Nanobody mutations at an acidic and aromatic site on a Streptomyces ANTAR domain protein

This site on a Streptomyces ANTAR domain-containing protein mixes acidic side chains with aromatic and aliphatic ones, across helices and loops. A binder has to cover the nonpolar surface without burying carboxylates that lack a polar partner. The structures and binding effects described here come from a model, and experiments might show otherwise.

Target sequence: MTDDHVHAIQSLAHELARAGDAGAAARNALTSTVDLAKNGEPDTATDDLCHVIAWFRIELTTAQRAELSRLARALGVDDLVDEAGRPTPTWPHRDEPTPGLDTGSI

Starting nanobody: QVQLVESGGGLVQPGGSLRLSCVDSRSDGPITFVNWYRQAPGKERELVAALFASGIAFYADSVKGRFTISRDNAKNTVYLQMRDLKPEDTAVYYCNLRYGKGRGYSPWGQGTQVTVSS

Folding the sequences together gives this model.
């Protein structure tokens, strides 16, 4: 798509990688996400970015959530973010809610 | 009706190996993100492994070094190679696939049972 999306993905990933508590595994995943975007796959890169943020539980600022939401909508992967711009990859289970929510008293 | 099918489970002795497979014959698009989950009786479902579109893989600490996730997009098939199996690996294993071009996640399969017992 446009260089603007690739630059936006790169900038967001760079901000997240520079966070003081980002580990080496998270930084490596973010670098690989940027490589996807630079190789002409910004939609796939945004998809991966949402999954990286969720997997590593990376905290986003309000500005970062807004930017992620904008990218997700522009690139057709807005099913991966909620209305506040937080990544919400679906847990793949048969209509069952997360088990801990219903049995939190055990 | 065609759906996602997990297979390759079975009964093995501790230290044994199994290779699980996951295929969704309805789709011919690229698989961009893969999860493997497992659920033992009376326990919460847990994420076991993930494979990102970038090719980066991550594993739960309990299986790191013993399990390997991979995919073959030409066959629309995903694998979980399990080695050095332990009784605590006993569970039903499920996969979940994400497809590119905003097509979302695969439907649910029935899972495949892995039982590790002496």
């Amino acid at each position: 798509m446009t260089d603007d999306h690739v630059h936006a993905i790169q900038s967001l990933a760079h901000e997240l990688a520079r966070a003081g508590d980002a580990g080496a595994a998270a930084r490596n995943a973010l670098t690989s996400t940027v490589d996807l975007a630079k190789n002409g796959e910004p939609d796939t890169a945004t998809d991966d970015l949402c999954h990286v943020i969720a997997w590593f539980r990376i905290e986003l600022t309000t500005a970062q959530r807004a930017e992620l939401s904008r990218l997700a909508r522009a690139l057709g992967v807005d099913d991966l973010v909620d209305e506040a711009g937080r990544p919400t990859p679906t847990w793949p289970h048969r209509d069952e809610p997360t088990p801990g929510l219903d049995t939190g008293s055990i | 009706q065609v759906q996602l099918v997990e297979s390759g489970g079975g009964l093995v002795q501790p230290g044994g190996s199994l290779r699980l497979s996951c295929v969704d014959s309805r789709s011919d698009g690229p698989i961009t993100f893969v999860n493997w989950y497992r659920q033992a009786p009376g326990k919460e479902r847990e994420l076991v492994a993930a494979l990102f579109a970038s090719g980066i893989a991550f594993y739960a600490d309990s299986v790191k070094g013993r399990f390997t996730i991979s995919r073959d997009n030409a066959k629309n098939t995903v694998y979980l190679q399990m080695r050095d199996l332990k009784p605590e690996d006993t569970a039903v294993y499920y996969c979940n696939l994400r497809y590119g071009k905003g097509r979302g996640y695969s439907p649910w399969g029935q899972g495949t049972q892995v039982t590790v017992s002496s």

Numbering runs sequentially along each chain, not by an antibody scheme. Mutations are always in the nanobody, and target residues are labelled as such. Each candidate is built from and compared with the current lead, initially the starting nanobody.

Candidate 1 is F52L+S54K+F58W+G104D. In CDR2, F52 rests on target D48, H51, V52 and W55, S54 on target S32 and L36, and F58 on target A29, W55 and F56. The S54 backbone hydrogen-bonds to target D48, while G104 in CDR3 grazes target D79. The predicted effect is strongly negative. No reliable pose emerges, possibly because so much of the CDR2 surface changes shape at once.

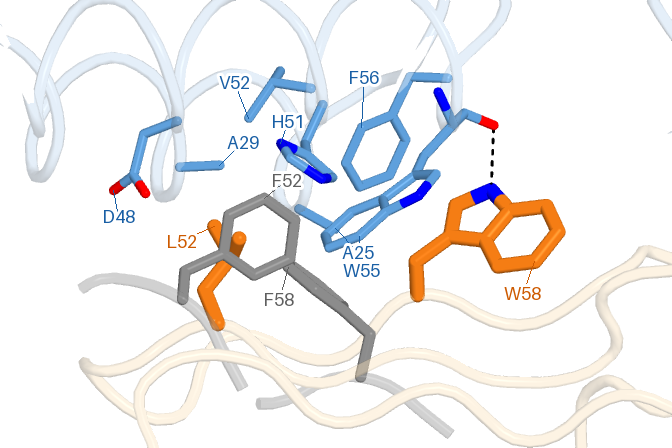
F52L and F58W near target H51, W55 and F56, with old side chains gray, new ones orange and target residues blue. The close-ups each come from a single predicted structure, whose polar contacts are dashed; only those that persist from model to model count as bonds in the text.

Candidate 2 is T32H+R98I. T32 in CDR1 brushes target T44, D47 and D48, and R98 in CDR3 forms salt bridges with target D47 and D79. The predicted effect is again strongly negative. The model cannot place the binder with confidence, so the cost cannot be assigned to either mutation.

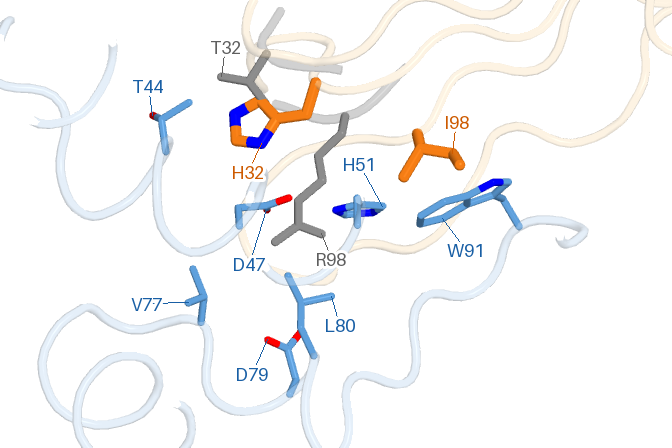
R98I and T32H near target T44, D47 and D79.

Candidate 3, N35A+F52W+R98M+Y105R, alters F52 and R98 along with N35, which has no steady partner, and Y105, which hydrogen-bonds to target H51 and lies against target L80 and T90. A large negative effect is predicted. The pose is uncertain, and crowding by tryptophan at 52 is one possible cause.

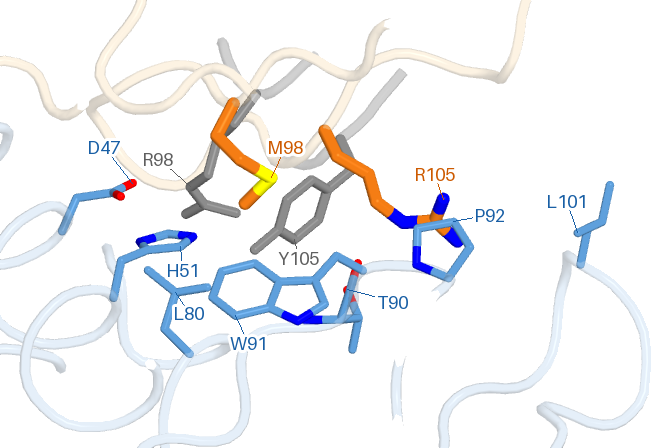
Y105R and R98M near target D47, H51, L80 and T90.

Candidate 4 is F33L+K101E. F33 in CDR1 sits against target H51, and K101 in CDR3 skims target D43. The predicted effect is negative. Both contacts persist, but A53 loses its backbone hydrogen bond to target D48 and S54 leaves target L36. Leucine may support CDR2 less well, or glutamate may be unwelcome near an aspartate.

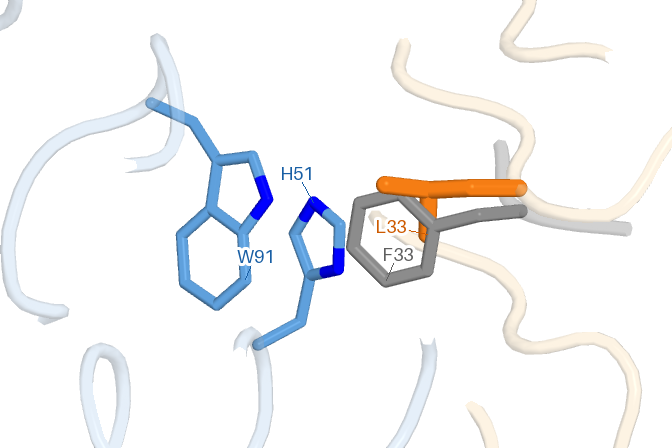
F33L beside target H51 and W91.

Candidate 5 is P30L+G100F+R103S+Y105P. Of these residues, only Y105 has steady partners, target H51, L80 and T90. The predicted effect is positive, and this becomes the current lead. In a shifted pose, F100 covers target D43, D47 and V77, P105 retains target T90, L30 brushes target T44, and S103 has no steady contact. T32 gains a hydrogen bond to target D47 and F33 reaches target W55, although a few other contacts lapse. The added aromatic surface plausibly helps, but its contribution is not isolated.

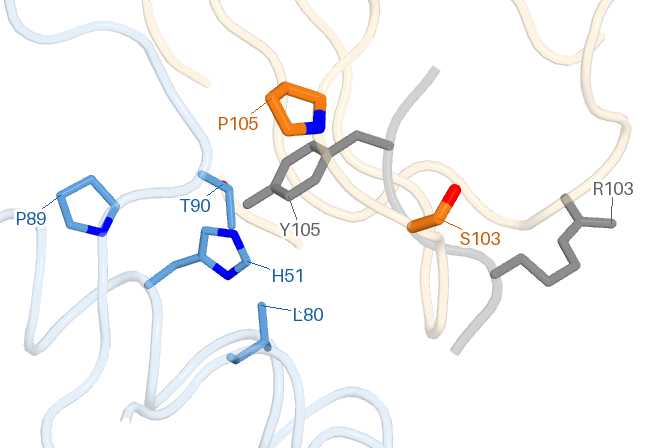
Y105P and R103S near target H51, L80, P89 and T90.

Candidate 6 is I56V+F58Q+K101G. In the current lead, I56 contacts target N28 and A29, F58 target A25 and F56, and K101 target G76. A positive effect is predicted, and all three mutations carry forward. V56 keeps target A29, Q58 lies along target W55 and F56, and G101 has no steady partner. F52 now reaches target F56 too, suggesting that slimmer neighbours let it settle against the helix.

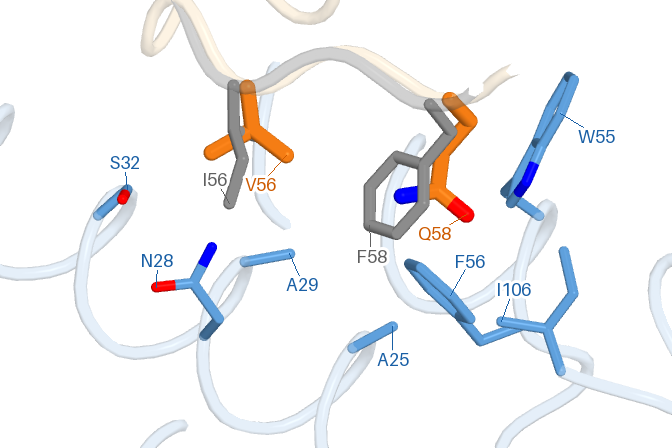
F58Q and I56V near target A29, W55 and F56.

Candidate 7 is F33M+V56I+N96R+G102P. F33 meets target H51, W55 and W91, and V56 meets target A29. In CDR3, N96 and G102 only graze target P92 and D79, respectively. The predicted effect is strongly negative. The binder moves, with M33 missing target W55, F52 leaving target F56 and framework W108 leaving target P92. I56 keeps its partner, but R96 and P102 make only glancing contacts, so little seems to offset the lost aromatic packing.

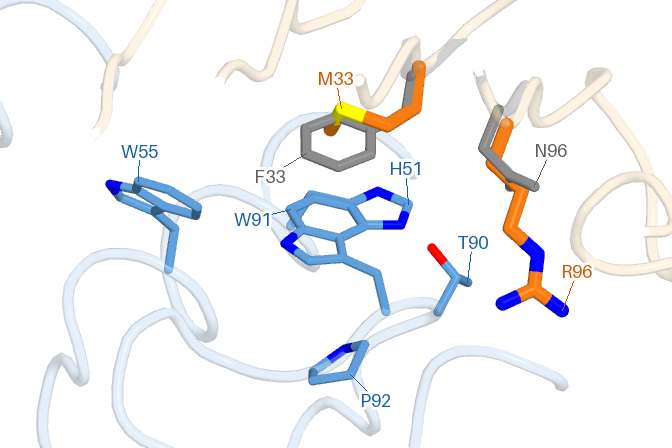
F33M and N96R near target H51, W55, T90 and P92.

Candidate 8 is S54I+F100N. S54 adjoins target S32 and bonds through its backbone to target D48, while F100 covers target D43 and V77. The model predicts a strongly negative effect and finds no dependable pose. Branched isoleucine may crowd the backbone bond, and asparagine offers much less nonpolar surface than phenylalanine.

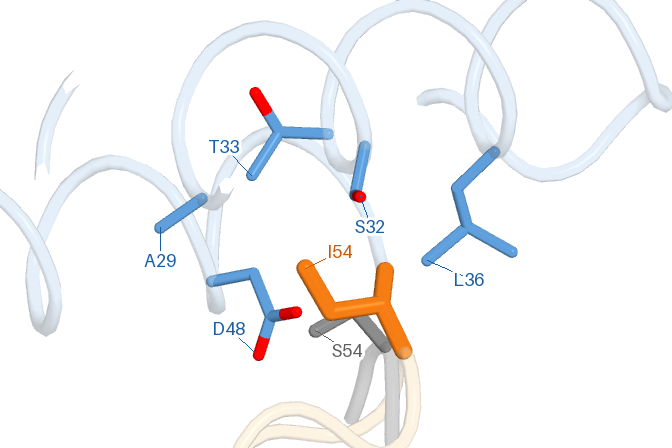
S54I near target S32, L36 and D48.

Candidate 9 is T32S+N35E. T32 both hydrogen-bonds to and rests against target D47, whereas N35 skims target W91. Here the predicted effect is strongly negative. The pose shifts, leaving S32 of the binder scarcely touching target D47 and E35 only brushing target W91, P92 and H93. Framework R45 gains target T98, but R98 loses its salt bridge to target D47 and P105 leaves target T90. Threonine's methyl may orient its hydroxyl, though the added charge could equally be responsible.

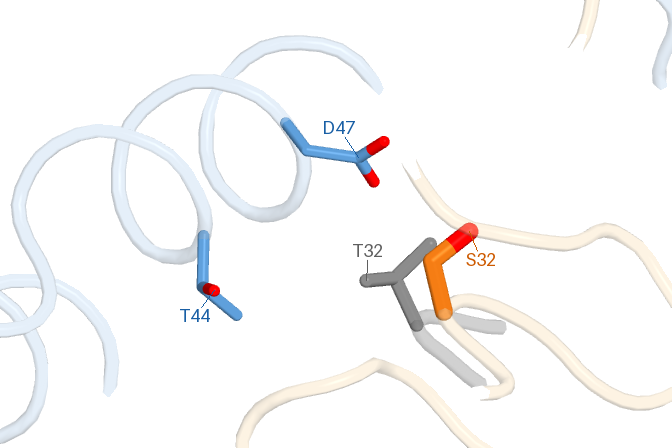
T32S beside target T44 and D47.

Candidate 10 is A50M+F52R+A53F, all in CDR2. A50 touches target W55, F52 spans target H51, V52, W55 and F56, and the A53 backbone bonds to target D48. The predicted effect is negative by a wide margin. No convincing complex forms, perhaps because this closely fitted surface cannot take extra bulk and charge.

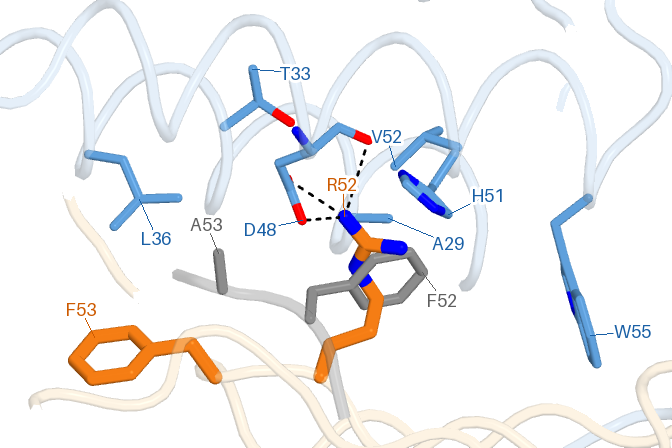
F52R and A53F near target D48, H51, V52 and W55.

Candidate 11 is R98V+G104E. R98 salt-bridges target D47 and D79 and contacts target H51, L80 and T90, while G104 grazes target T90. The predicted effect is positive, making this the current lead. V98 merely brushes target H51, and E104 remains marginal at target T90. The pose shifts, and the G101 backbone gains a hydrogen bond to target D47. Removing arginine may let the loop approach this carboxylate, so the salt bridges appear dispensable here. Candidates 2 and 3 also removed it, but in another background and with other mutations.

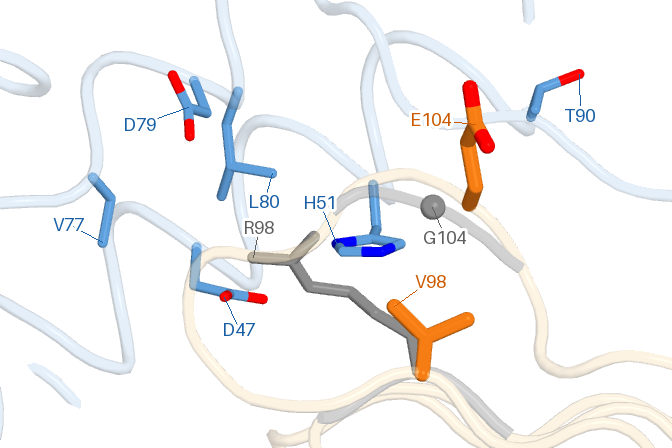
R98V and G104E near target D47, H51, D79 and T90.

Candidate 12 is T32R+F33T+S54Y+G101Q. T32 and the G101 backbone bond to target D47, F33 rests on target H51 and W55, and the S54 backbone bonds to target D48. A strongly negative effect is predicted. The binder has no trustworthy placement, suggesting that positive charge near the aspartates cannot make up for disturbed fit.

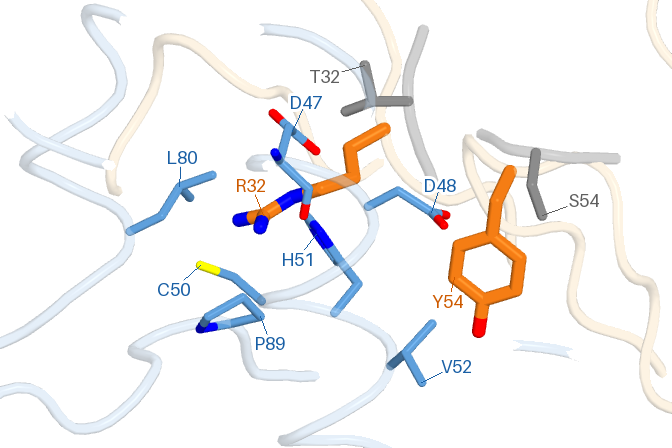
S54Y and T32R laid onto the current lead's pose, with target D47, D48 and H51.

Candidate 13 is F33Y+F52W+Q58L+F100N. F33, F52 and Q58 all contact target W55, and F100 spans target D43, T44, D47 and V77. The predicted effect is strongly negative. No pose is well supported, so keeping aromatic rings at 33 and 52 is not enough in this combination.

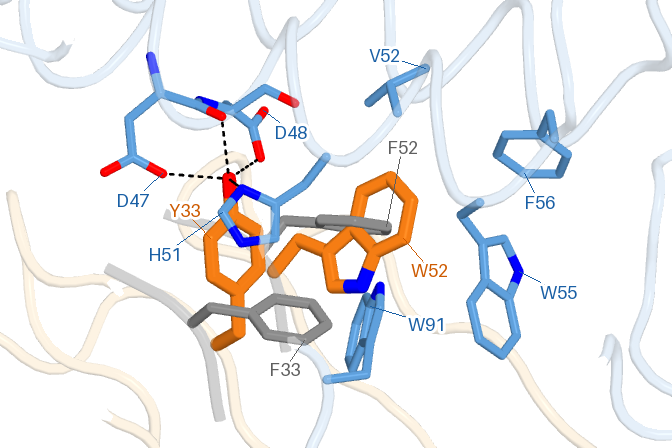
F52W and F33Y near target H51, W55 and F56.

Candidate 14 is L30G+A50N+F52M+A53L. L30 skims target T44, A50 and F52 share target W55, and A53 bonds to target D48. The effect is predicted to be strongly negative. The pose is unresolved, and flexible methionine flanked by larger residues may be a poor replacement for the flat ring.

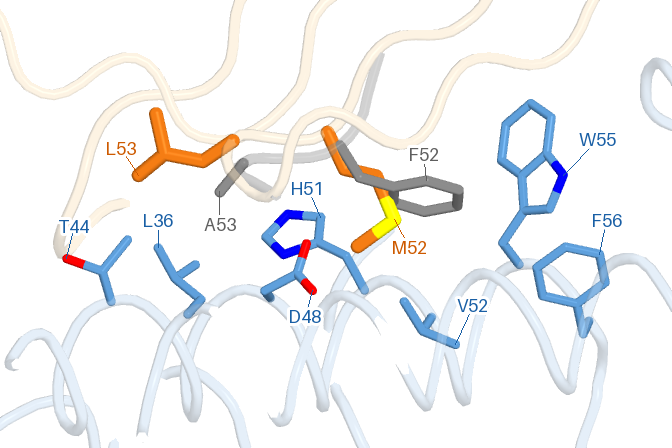
F52M and A53L laid onto the current lead's pose, with target D48, H51 and W55.

Candidate 15 is F52Y+S54D. F52 lies on the helix from target H51 to F56, and S54 sits by target S32 and D48. The predicted effect is large and negative, with no reliable pose. The tyrosine hydroxyl may lack room, or the new aspartate may repel target D48.

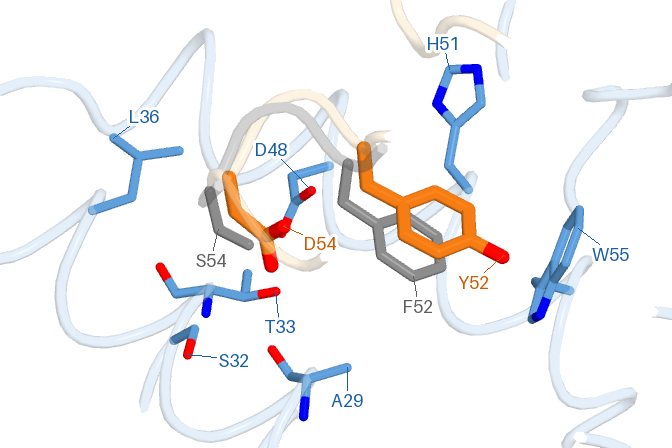
F52Y and S54D laid onto the current lead's pose, with target S32, D48 and W55.

Candidate 16 is Q58E+G102S+P105F. Q58 contacts target W55 and F56, G102 grazes target H51 and L80, and P105 rests on target T90, W91 and P92. The predicted effect is negative. E58 and F105 keep the same partners and S102 brushes target L80 and T90, so the contacts do not explain the decline.

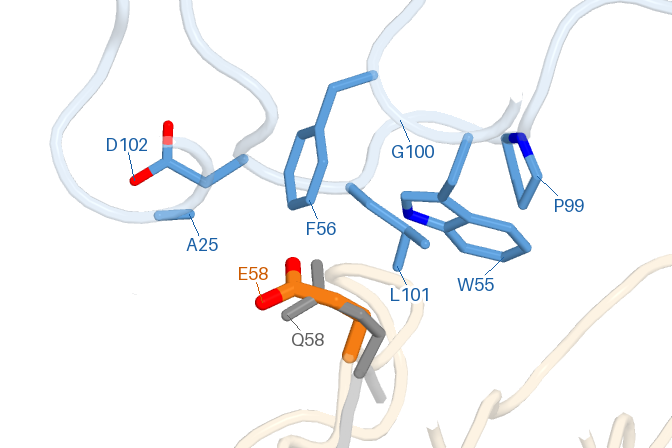
Q58E beside target W55 and F56.

Candidate 17 is S54L+S103H+P105Q. S54 adjoins target S32 and D48. S103 now lies against target T88 and P89, with a backbone-to-backbone hydrogen bond to target T90, and P105 covers target T90 to P92. A strongly negative effect is predicted, without a dependable pose. The mutations may disturb the pairing of the two loops, crowd position 54, or both.

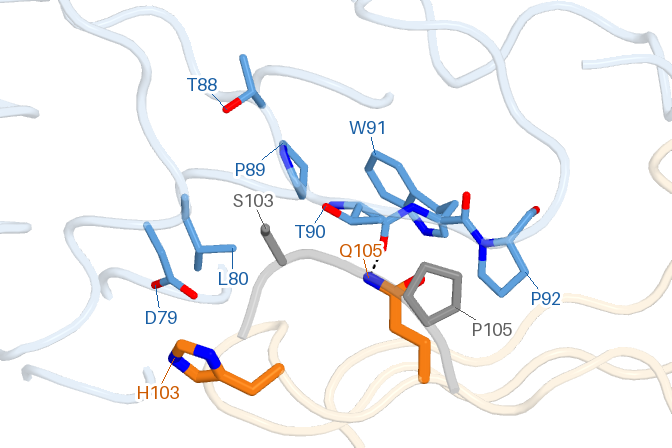
P105Q and S103H near target T88, P89, T90, W91 and P92.

Candidate 11 is the best design overall, with a confidently modelled interface and a large predicted gain over the start. It carries P30L+I56V+F58Q+R98V+G100F+K101G+R103S+G104E+Y105P.

Final nanobody: QVQLVESGGGLVQPGGSLRLSCVDSRSDGLITFVNWYRQAPGKERELVAALFASGVAQYADSVKGRFTISRDNAKNTVYLQMRDLKPEDTAVYYCNLVYFGGSEPSPWGQGTQVTVSS

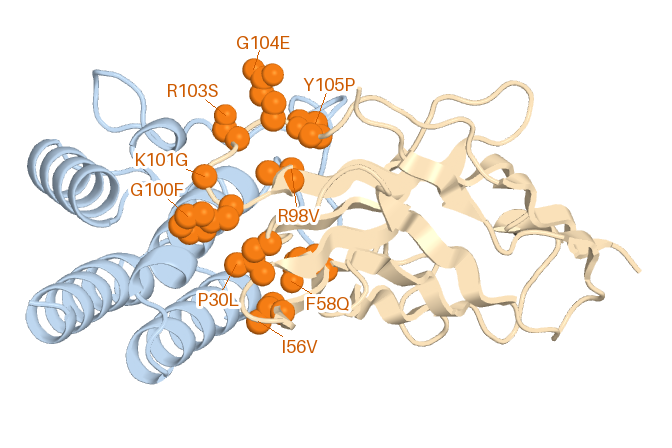
The final complex, with the target pale blue, the binder pale orange and side chains that differ from the start as orange spheres.

The predictions favor phenylalanine at binder positions 33 and 52 against the helix bearing target H51 and W55, flanked by A50, V56 and neutral Q58. At the acidic patch they favor uncharged hydrogen-bonding groups: T32 and the G101 backbone for target D47, and the backbones of small A53 and S54 for target D48. In CDR3, F100 supplies a broad ring near target V77, while compact S103 and P105 follow the target loop from T88 to P92. Framework Y37 and W108, with N96, complete the contact at target P92.

The predictions disfavor replacing F33, F52 or F100, enlarging positions 50, 53 or 54, and altering T32. No mutation was tested alone, so these preferences are inferred from combinations. Overall, the model favors close aromatic packing and well-placed hydrogen bonds over simply matching this acidic site with positive charge.